# A nanobody against a recombinase catalytic domain

The starting design is a nanobody that rests two loops, CDR2 and CDR3, against its target, a resolvase/invertase-type recombinase catalytic domain-containing protein from Streptomycetaceae. All structures and binding effects described here are computed, not measured.

Target sequence: MNHKTSVAYGYMRVFCDVTSQQVLAMEARIHRFAQVERLQLVSIYNEFVNGDQSVFNDLVTEVKRASAEVVIVPSLRHFSRNGLLQSLMLSRLEDAAGVEVLTLKEDGADREVPQ

Starting nanobody: QVQLVETGGGLVQTGGSLRLSCKASGRTSSTASTGWFRQAPGKERDFVAKILLRYGRTTYADSVKGRFTISRDNASNMVYLLMNNLKPEDTAVYYCAARKRGQSYSDDPSAYAYWGQGTQVTVSS

Computed backbone of the complex, before any changes:
């Protein structure tokens, strides 16, 4: 069949002062991105505990099991603010699990500070 | 640093075909996707097509869907744009552009870190 939809997962970190409305808005952005890019979005994994990677580890296990092609994140800051850890988490998904990590177009709320 | 060079532009009659090529060199392992854009005189750069290099997933602007085909050859660091059934409104300078791993994935030119110098495509009546 020549019409195959790529399987995708989402990942986002919920920072401590983010409201439930803001969480829903970010999830809606991930869903809209998947719709526009014609991806089959299976689930969005939410990490709530600052500095914790347990949900991320579950995501890595699931994308390998499902042979997923894409993981959608709002920006790389959702992995970590630590640049070394951010790079390692990106590598675990892209190089070890074989998925493509796609980030959303930034808006003012998620914009990285220059420097 | 990644350098991109477009080739294959030229003059063609309405209904004709051209194939553009984009050769990437330098630190090409850091690029995650390649896109084609075009700019007609007096207009802004418009998205034409993009391809994710790992899986070959393609996206097209509505105005070229069904007529243009983007493809890649990762072994040679080449991306191609096959343009069929060309129309005068396709006349533009065509640019290839590369997105780095971790940059936003979108049709907006601002999402692309590296750009070629462009190749002219002219479609005559």
């Amino acid at each position: 069949m020549n019409h195959k939809t790529s399987v995708a997962y989402g990942y986002m970190r919920v920072f401590c002062d983010v409201t439930s409305q803001q969480v829903l808005a970010m999830e809606a952005r991930i869903h809209r991105f998947a719709q526009v890019e014609r991806l089959q979005l299976v689930s969005i994994y939410n990490e709530f505990v600052n500095g914790d990677q347990s949900v991320f580890n579950d995501l890595v296990t699931e994308v390998k099991r499902a042979s997923a092609e894409v993981v959608i994140v709002p920006s790389l800051r959702h992995f970590s603010r630590n640049g070394l850890l951010q790079s390692l988490m990106l590598s675990r998904l892209e190089d070890a699990a074989g998925v493509e990590v796609l980030t959303l177009k930034e808006d003012g709320a998620d914009r990285e500070v220059p420097q | 640093q990644v350098q991109l060079v477009e080739t294959g532009g030229g003059l063609v009659q309405t209904g004709g075909s051209l194939r553009l090529s984009c050769k990437a060199s330098g630190r090409t392992s850091s690029t995650a996707s390649t896109g084609w854009f075009r700019q007609a005189p007096g207009k802004e750069r418009d998205f034409v097509a993009k391809i994710l290099l790992r899986y070959g997933r393609t996206t097209y602007a509505d105005s070229v869907k069904g007529r243009f085909t983007i493809s890649r050859d990762n072994a040679s660091n080449m991306v191609y744009l096959l343009m069929n059934n060309l129309k005068p409104e396709d006349t533009a300078v065509y640019y290839c552009a590369a997105r780095k791993r971790g940059q936003s994935y979108s049709d907006d030119p601002s999402a692309y870190a590296y750009w070629g110098q462009g190749t002219q495509v002219t479609v005559s009546s």

Numbering runs sequentially along each chain, without an antibody scheme. Residues belong to the nanobody unless marked as the target's.

CDR2 lies across target E100 and L102, which sit in a strand, and reaches the neighboring loops. CDR3 hydrogen bonds through its backbone to target T103 in the same strand, while its R101 forms salt bridges with target E94 and D95. Each variant is made from the baseline, the best design so far, and compared with it.

## The CDR2 and CDR3 loops

The first variant combines L52T, Q103D and S106F. L52 packs against target E100 and L102, the backbone of Q103 bonds to target T103, and S106 has no consistent partner. Is the result a stronger binder, a weaker binder, or unchanged?

Prediction: A weaker binder, so the baseline stays. The variant has no reliable modelled pose, and the loss cannot be assigned to any one mutation.

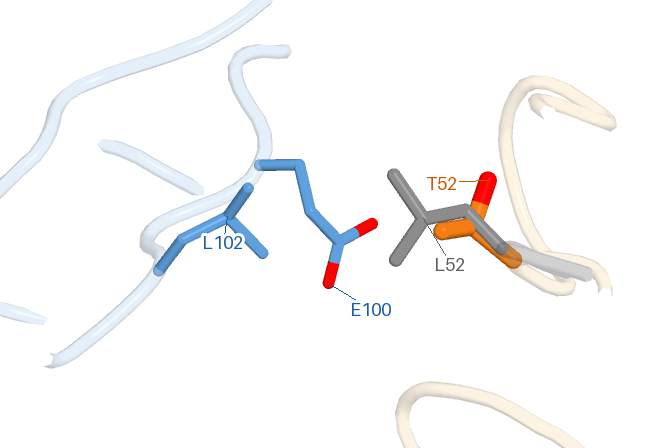
L52T, laid onto the baseline pose beside target E100 and L102, with the old side chain gray, the new one orange and target residues blue. Throughout, dashed lines are the polar contacts of just the one model drawn; only those that persist from model to model count as bonds in the text.

T59 only grazes target E37, S104 hydrogen bonds to target T103 and L104, and Y105 packs against target F33, E37 and L102 while pairing backbones with target T103. Does a variant with T59V, S104T and Y105G hold on more tightly?

Prediction: Seemingly not; its grip loosens greatly, and its position on the target becomes uncertain. Replacing an aromatic ring with glycine removes packing surface and makes the loop more flexible. That is a plausible cause, though the other mutations may contribute.

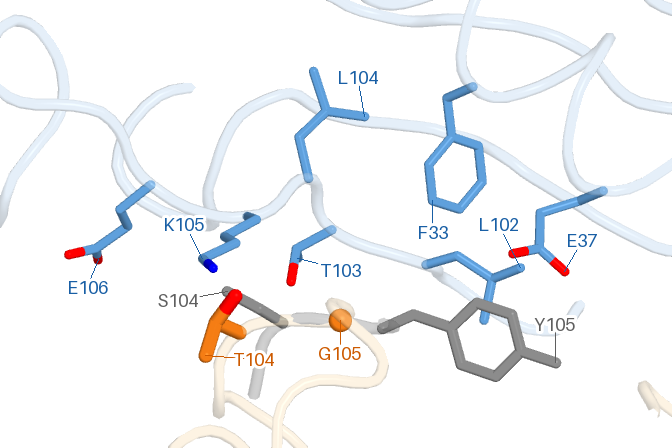
S104T and Y105G, laid onto the baseline pose near target F33, E37, L102 and T103.

R57 hydrogen bonds to target S6 and the backbone of target E37 and R38, and lies against target L39. T59 sits at the edge of that patch, by target E37. In which direction do R57D and T59R push binding?

Prediction: Sharply downward, with no dependable pose. Aspartate lacks arginine's reach and hydrogen bond donors, and it brings negative charge toward target E37. This may explain the drop, although T59R could share the blame.

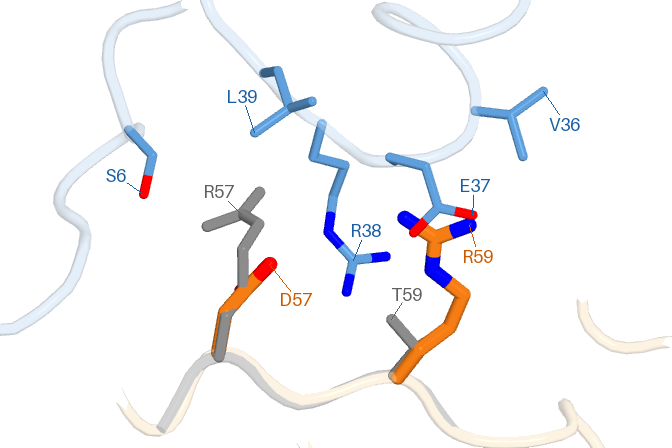
R57D and T59R, laid onto the baseline pose near target S6, E37, R38 and L39.

R54 bonds to the backbone of target E94 and rests on target G98. Y55 packs against target E69 and E100 and bonds to the backbone of target G98, while A113 makes no lasting contact. After R54K, Y55N and A113D, does the nanobody attach better?

Prediction: No, it attaches less well, and no trustworthy pose emerges. Lysine keeps arginine's charge but has fewer ways to hydrogen bond, and asparagine covers less surface than tyrosine. Either could matter, as could the added charge at 113.

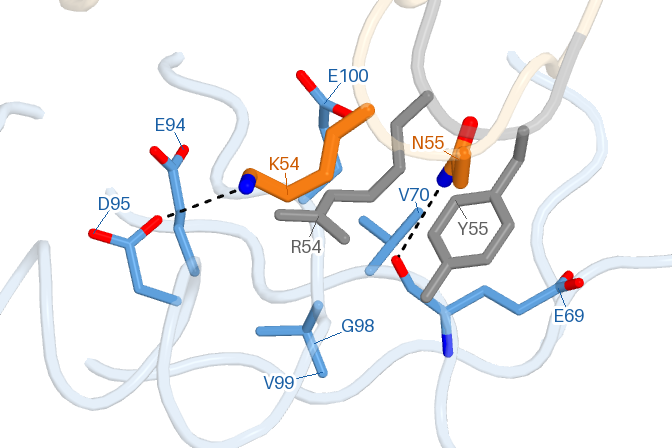
R54K and Y55N beside target E69, E94, G98 and E100.

The next variant carries R54N, G102S and D108L. R54 contacts target E94 and G98, the backbone of G102 bonds to target T103, and D108 forms a salt bridge with target K105. Does it gain or lose affinity?

Prediction: It loses a great deal of affinity and cannot be placed with confidence. The mutations shorten a long side chain, restrict a flexible backbone position and remove a charge partner, so several causes are possible.

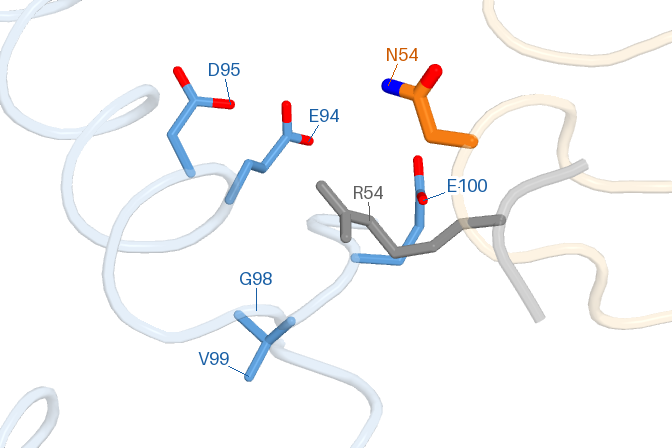
R54N beside target E94, D95, G98 and E100.

## The side chains facing target L102

L52W puts a large double ring where leucine packs against target E100 and L102. Which bin does it belong in: stronger binder, weaker binder, or no change?

Prediction: Weaker binder. Without a settled pose the reason is an inference, but tryptophan may be too bulky for the space between CDR2 and the target strand.

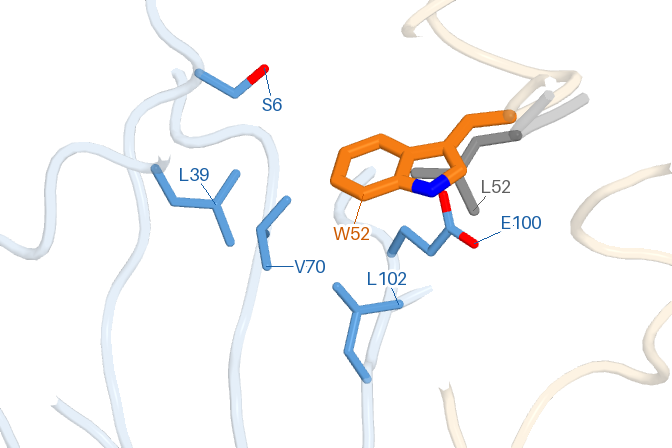
L52W among target L39, V70, E100 and L102.

Y105H alters only the ring that lies against target F33, E37 and L102. Does this variant hold the target more tightly?

Prediction: Seemingly not; its grip is far looser, and its pose is unresolved. Histidine is aromatic but smaller and more polar than tyrosine, so it probably covers the nonpolar surfaces of target F33 and L102 less well.

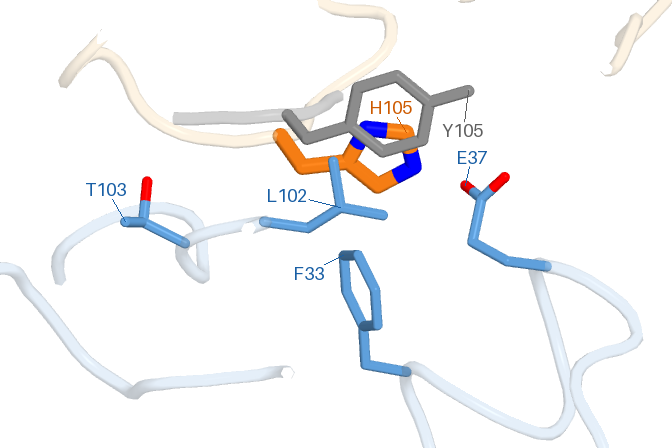
Y105H, laid onto the baseline pose beside target F33, E37 and L102.

Y105S offers the same patch, target F33, E37 and L102, a hydroxyl on a much shorter side chain. Which way does it move binding?

Prediction: Steeply downward, again without a reliable pose. Serine can in principle still pair its backbone with target T103, so the missing ring is the likely cause. The baseline remains the starting design.

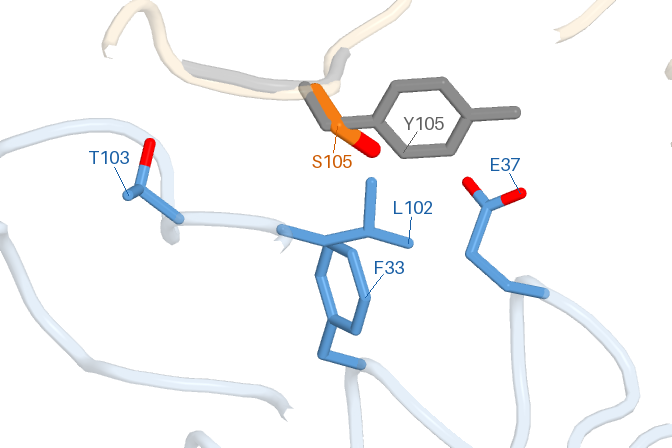
Y105S, laid onto the baseline pose beside target F33, E37, L102 and T103.

## Along the target strand

L52 packs against target E100 and L102, S106 has no regular partner, and D107 sits near the like charge of target E37. Does the nanobody attach better after L52T, S106F and D107N?

Prediction: Yes, far better, and this variant becomes the baseline. T52 hydrogen bonds to target E100 as well as packing on it, F106 lies against target K105, and N107 has no persistent contact. The backbones of R54 and Y55 also bond to target E100. Lost are the salt bridge from K50 to target E37 and the hydrogen bonds from R57 to target R38 and from G102 to target T103.

The first variant also had L52T and S106F, but with Q103D in place of D107N. Relief of the repulsion from target E37 is therefore a likely contributor, although D107N is not tested alone.

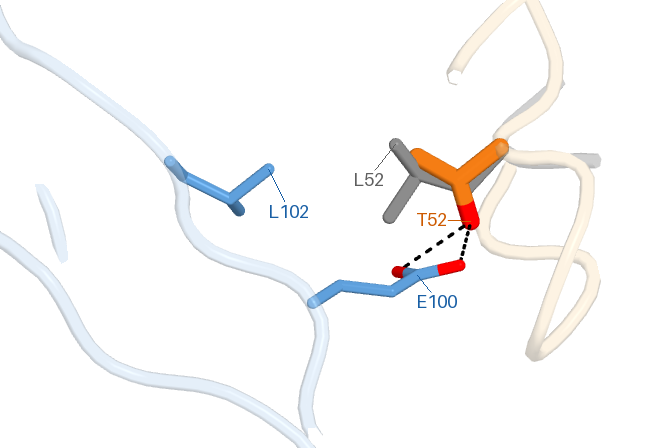
L52T beside target E100 and L102.

In this baseline, Q103 bonds through its backbone to target T103, and F106 packs against target K105. Do Q103D and F106L together gain or lose affinity?

Prediction: They gain affinity, and both are carried forward. D103 keeps the backbone bond and L106 keeps the packing, so an aromatic ring seems unnecessary at 106. These unchanged contacts do not explain the gain.

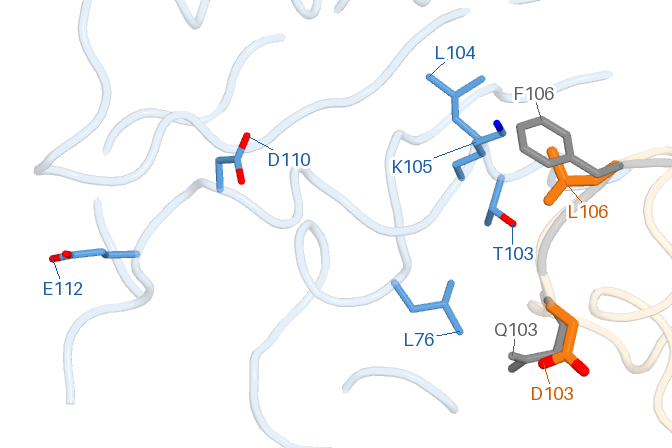
Q103D and F106L near target T103, L104, K105 and D110.

Y55 contacts target E69, G98 and E100, S104 bonds to target T103 and L104, and Y105 covers target F33, E37 and L102. Do Y55K, S104P and Y105E make a stronger binder, a weaker one, or no difference?

Prediction: A much weaker binder, with no credible pose. Proline has no backbone NH to donate and may distort the pairing with the strand. Glutamate at 105 gives up the ring and places negative charge beside target E37. The share due to Y55K is unknown.

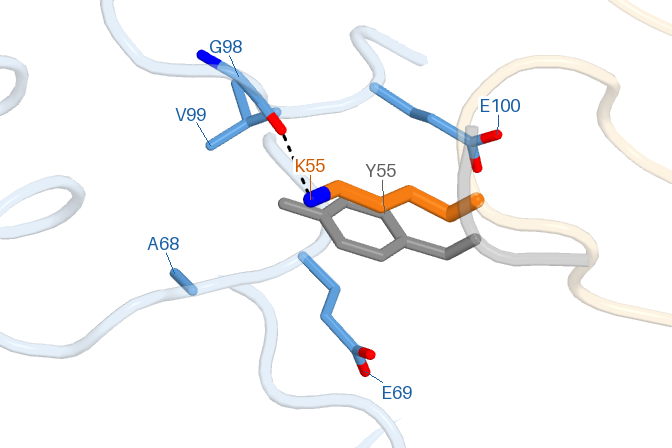
Y55K beside target E69, G98 and E100.

L53N makes a polar residue of a leucine that just brushes target E100. Does the variant grip more tightly?

Prediction: Seemingly yes, and it becomes the baseline. N53 still only skims target E100, while over in CDR3, S110 now packs against target D110. The local contacts do not account for the gain; asparagine may suit a mostly exposed position or the shape of the loop.

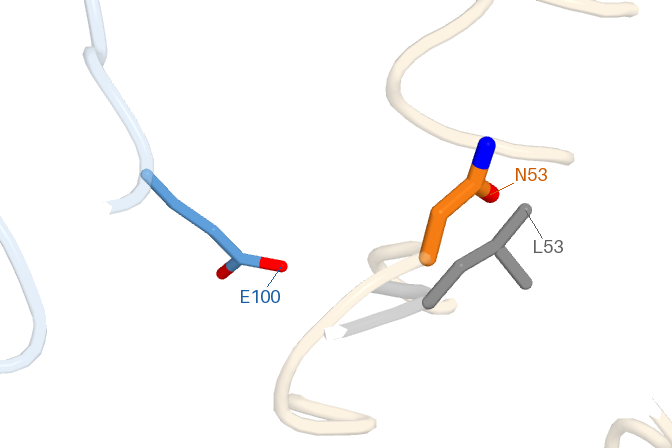
L53N beside target E100.

## The target's tail and the loops facing CDR2

In the current baseline, D103 forms a salt bridge with target R111 in addition to its backbone bond to target T103. In which direction does the reversal D103Q push binding?

Prediction: Downward, so aspartate stays. Glutamine keeps the backbone bond but loses the salt bridge. The target's C-terminal tail also loses contacts, as R45 parts from target V113 and P114, and P109 from target V113. The charge pair probably helps hold the tail against the nanobody.

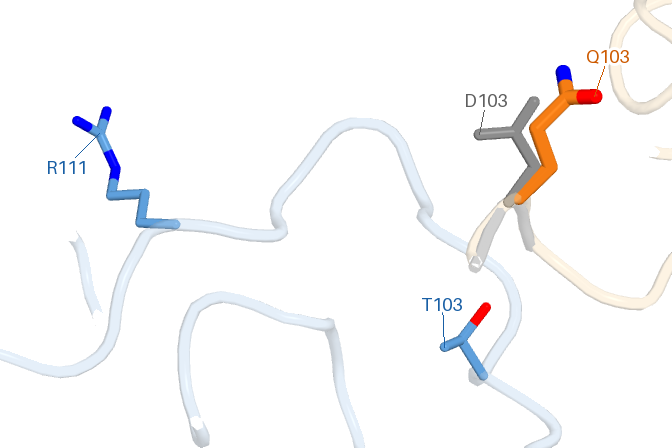
D103Q beside target T103 and R111.

Y55 packs against target E69, G98 and E100 and hydrogen bonds to the latter two, while L106 rests on target K105. After Y55K and L106Q, does the nanobody attach better?

Prediction: No, much less well. K55 keeps the hydrogen bonds but no longer packs on target G98, and Q106 still touches target K105. R54 gains packing on target E94 and V99 and a salt bridge with target D95. Meanwhile R101 stops packing on target E94, and R45 lets go of the tail. Lysine might seem suited to these acidic neighbors, but a flat ring at 55, a nonpolar side chain at 106, or both may matter more.

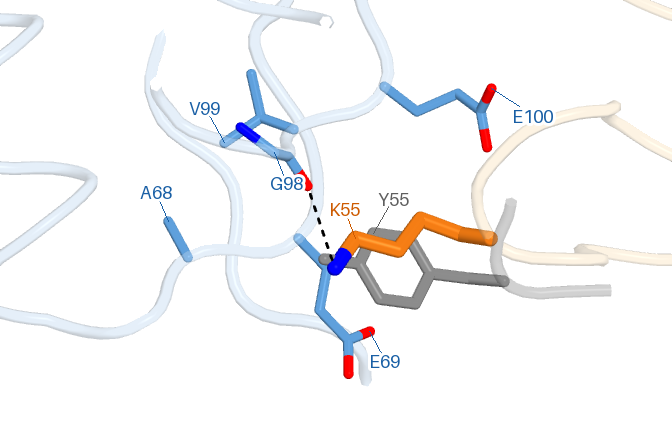
Y55K next to target A68, E69, G98 and E100.

Y55W, Y105H and L106T change the residues lying, respectively, on target E69, G98 and E100, on target F33, E37 and L102, and on target K105. Is affinity gained or lost?

Prediction: Much affinity is lost. W55 adds a bond to the backbone of target E69 but stops packing on target G98. H105 trades packing on target E37 for a hydrogen bond, T106 still meets target K105, and the backbone of N53 bonds to target E100. The extra bonds evidently do not compensate. Y105H is the main suspect, since it is predicted to be costly alone in the starting design.

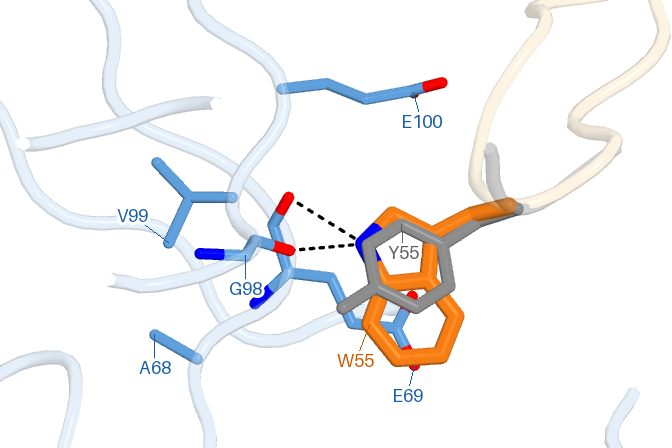
Y55W beside target E69, G98 and E100.

S110Y enlarges the serine that packs against target D110. Is this a stronger binder, a weaker binder, or no change?

Prediction: A weaker binder, and the mutation is dropped. Y110 leaves target D110 and lies against target R111 and V113. The ring may disturb the way D103 and P109 meet those same residues.

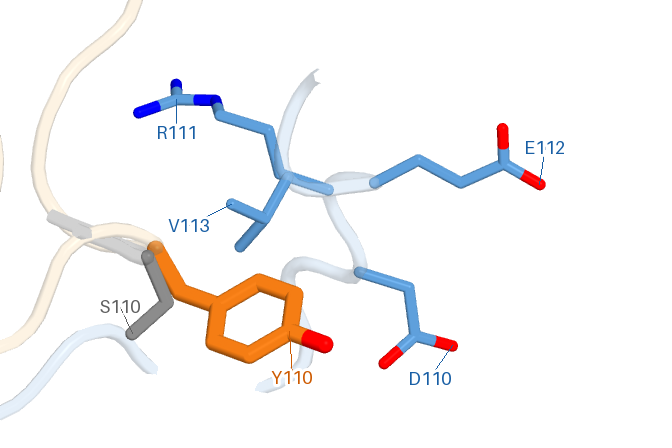
S110Y beside target D110, R111 and V113.

## The assembled complex

The best design overall carries L52T, L53N, Q103D, S106L and D107N. It is predicted to bind far better than the starting design, with a confidently modelled interface.

Final nanobody: QVQLVETGGGLVQTGGSLRLSCKASGRTSSTASTGWFRQAPGKERDFVAKITNRYGRTTYADSVKGRFTISRDNASNMVYLLMNNLKPEDTAVYYCAARKRGDSYLNDPSAYAYWGQGTQVTVSS

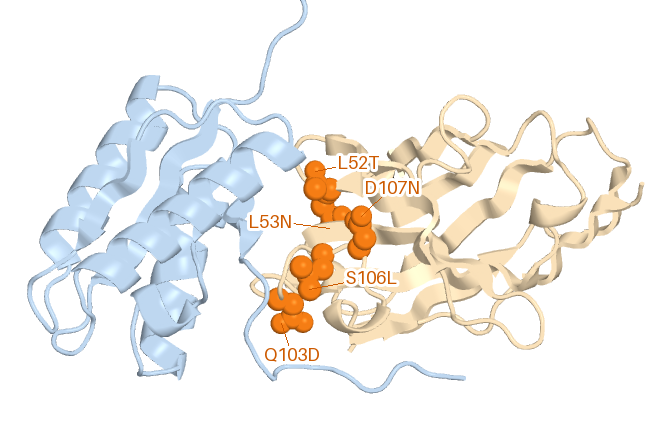
The whole final complex, with the target pale blue, the nanobody pale orange and side chains that differ from the start as orange spheres.

## What this target wants

The predictions favor a binder that follows the target strand from E100 to T103. Positions 102 to 105 supply backbone hydrogen bonds to target T103, and tyrosine at 105 covers target F33, E37 and L102. Every variant that replaces this tyrosine is predicted to bind far more weakly.

In CDR2, the favored design has a small hydrogen bonding threonine at 52 facing target E100, and asparagine beats leucine at 53. R54, Y55 and R57 look worth keeping, though they are only ever changed alongside other residues. In CDR3, the models favor aspartate at 103 opposite target R111, a nonpolar side chain at 106 against target K105 and a neutral residue at 107, with R101 left paired to target E94 and D95. P109, S110 and the framework residues R45 and W115 receive the target's tail.

The predictions argue against bulky rings at 52 and 110 and, less directly, against negative charge near target E37 or proline in the stretch that pairs with the strand. They also caution against giving up packing for extra polar contacts, which here do not reliably bring tighter predicted binding.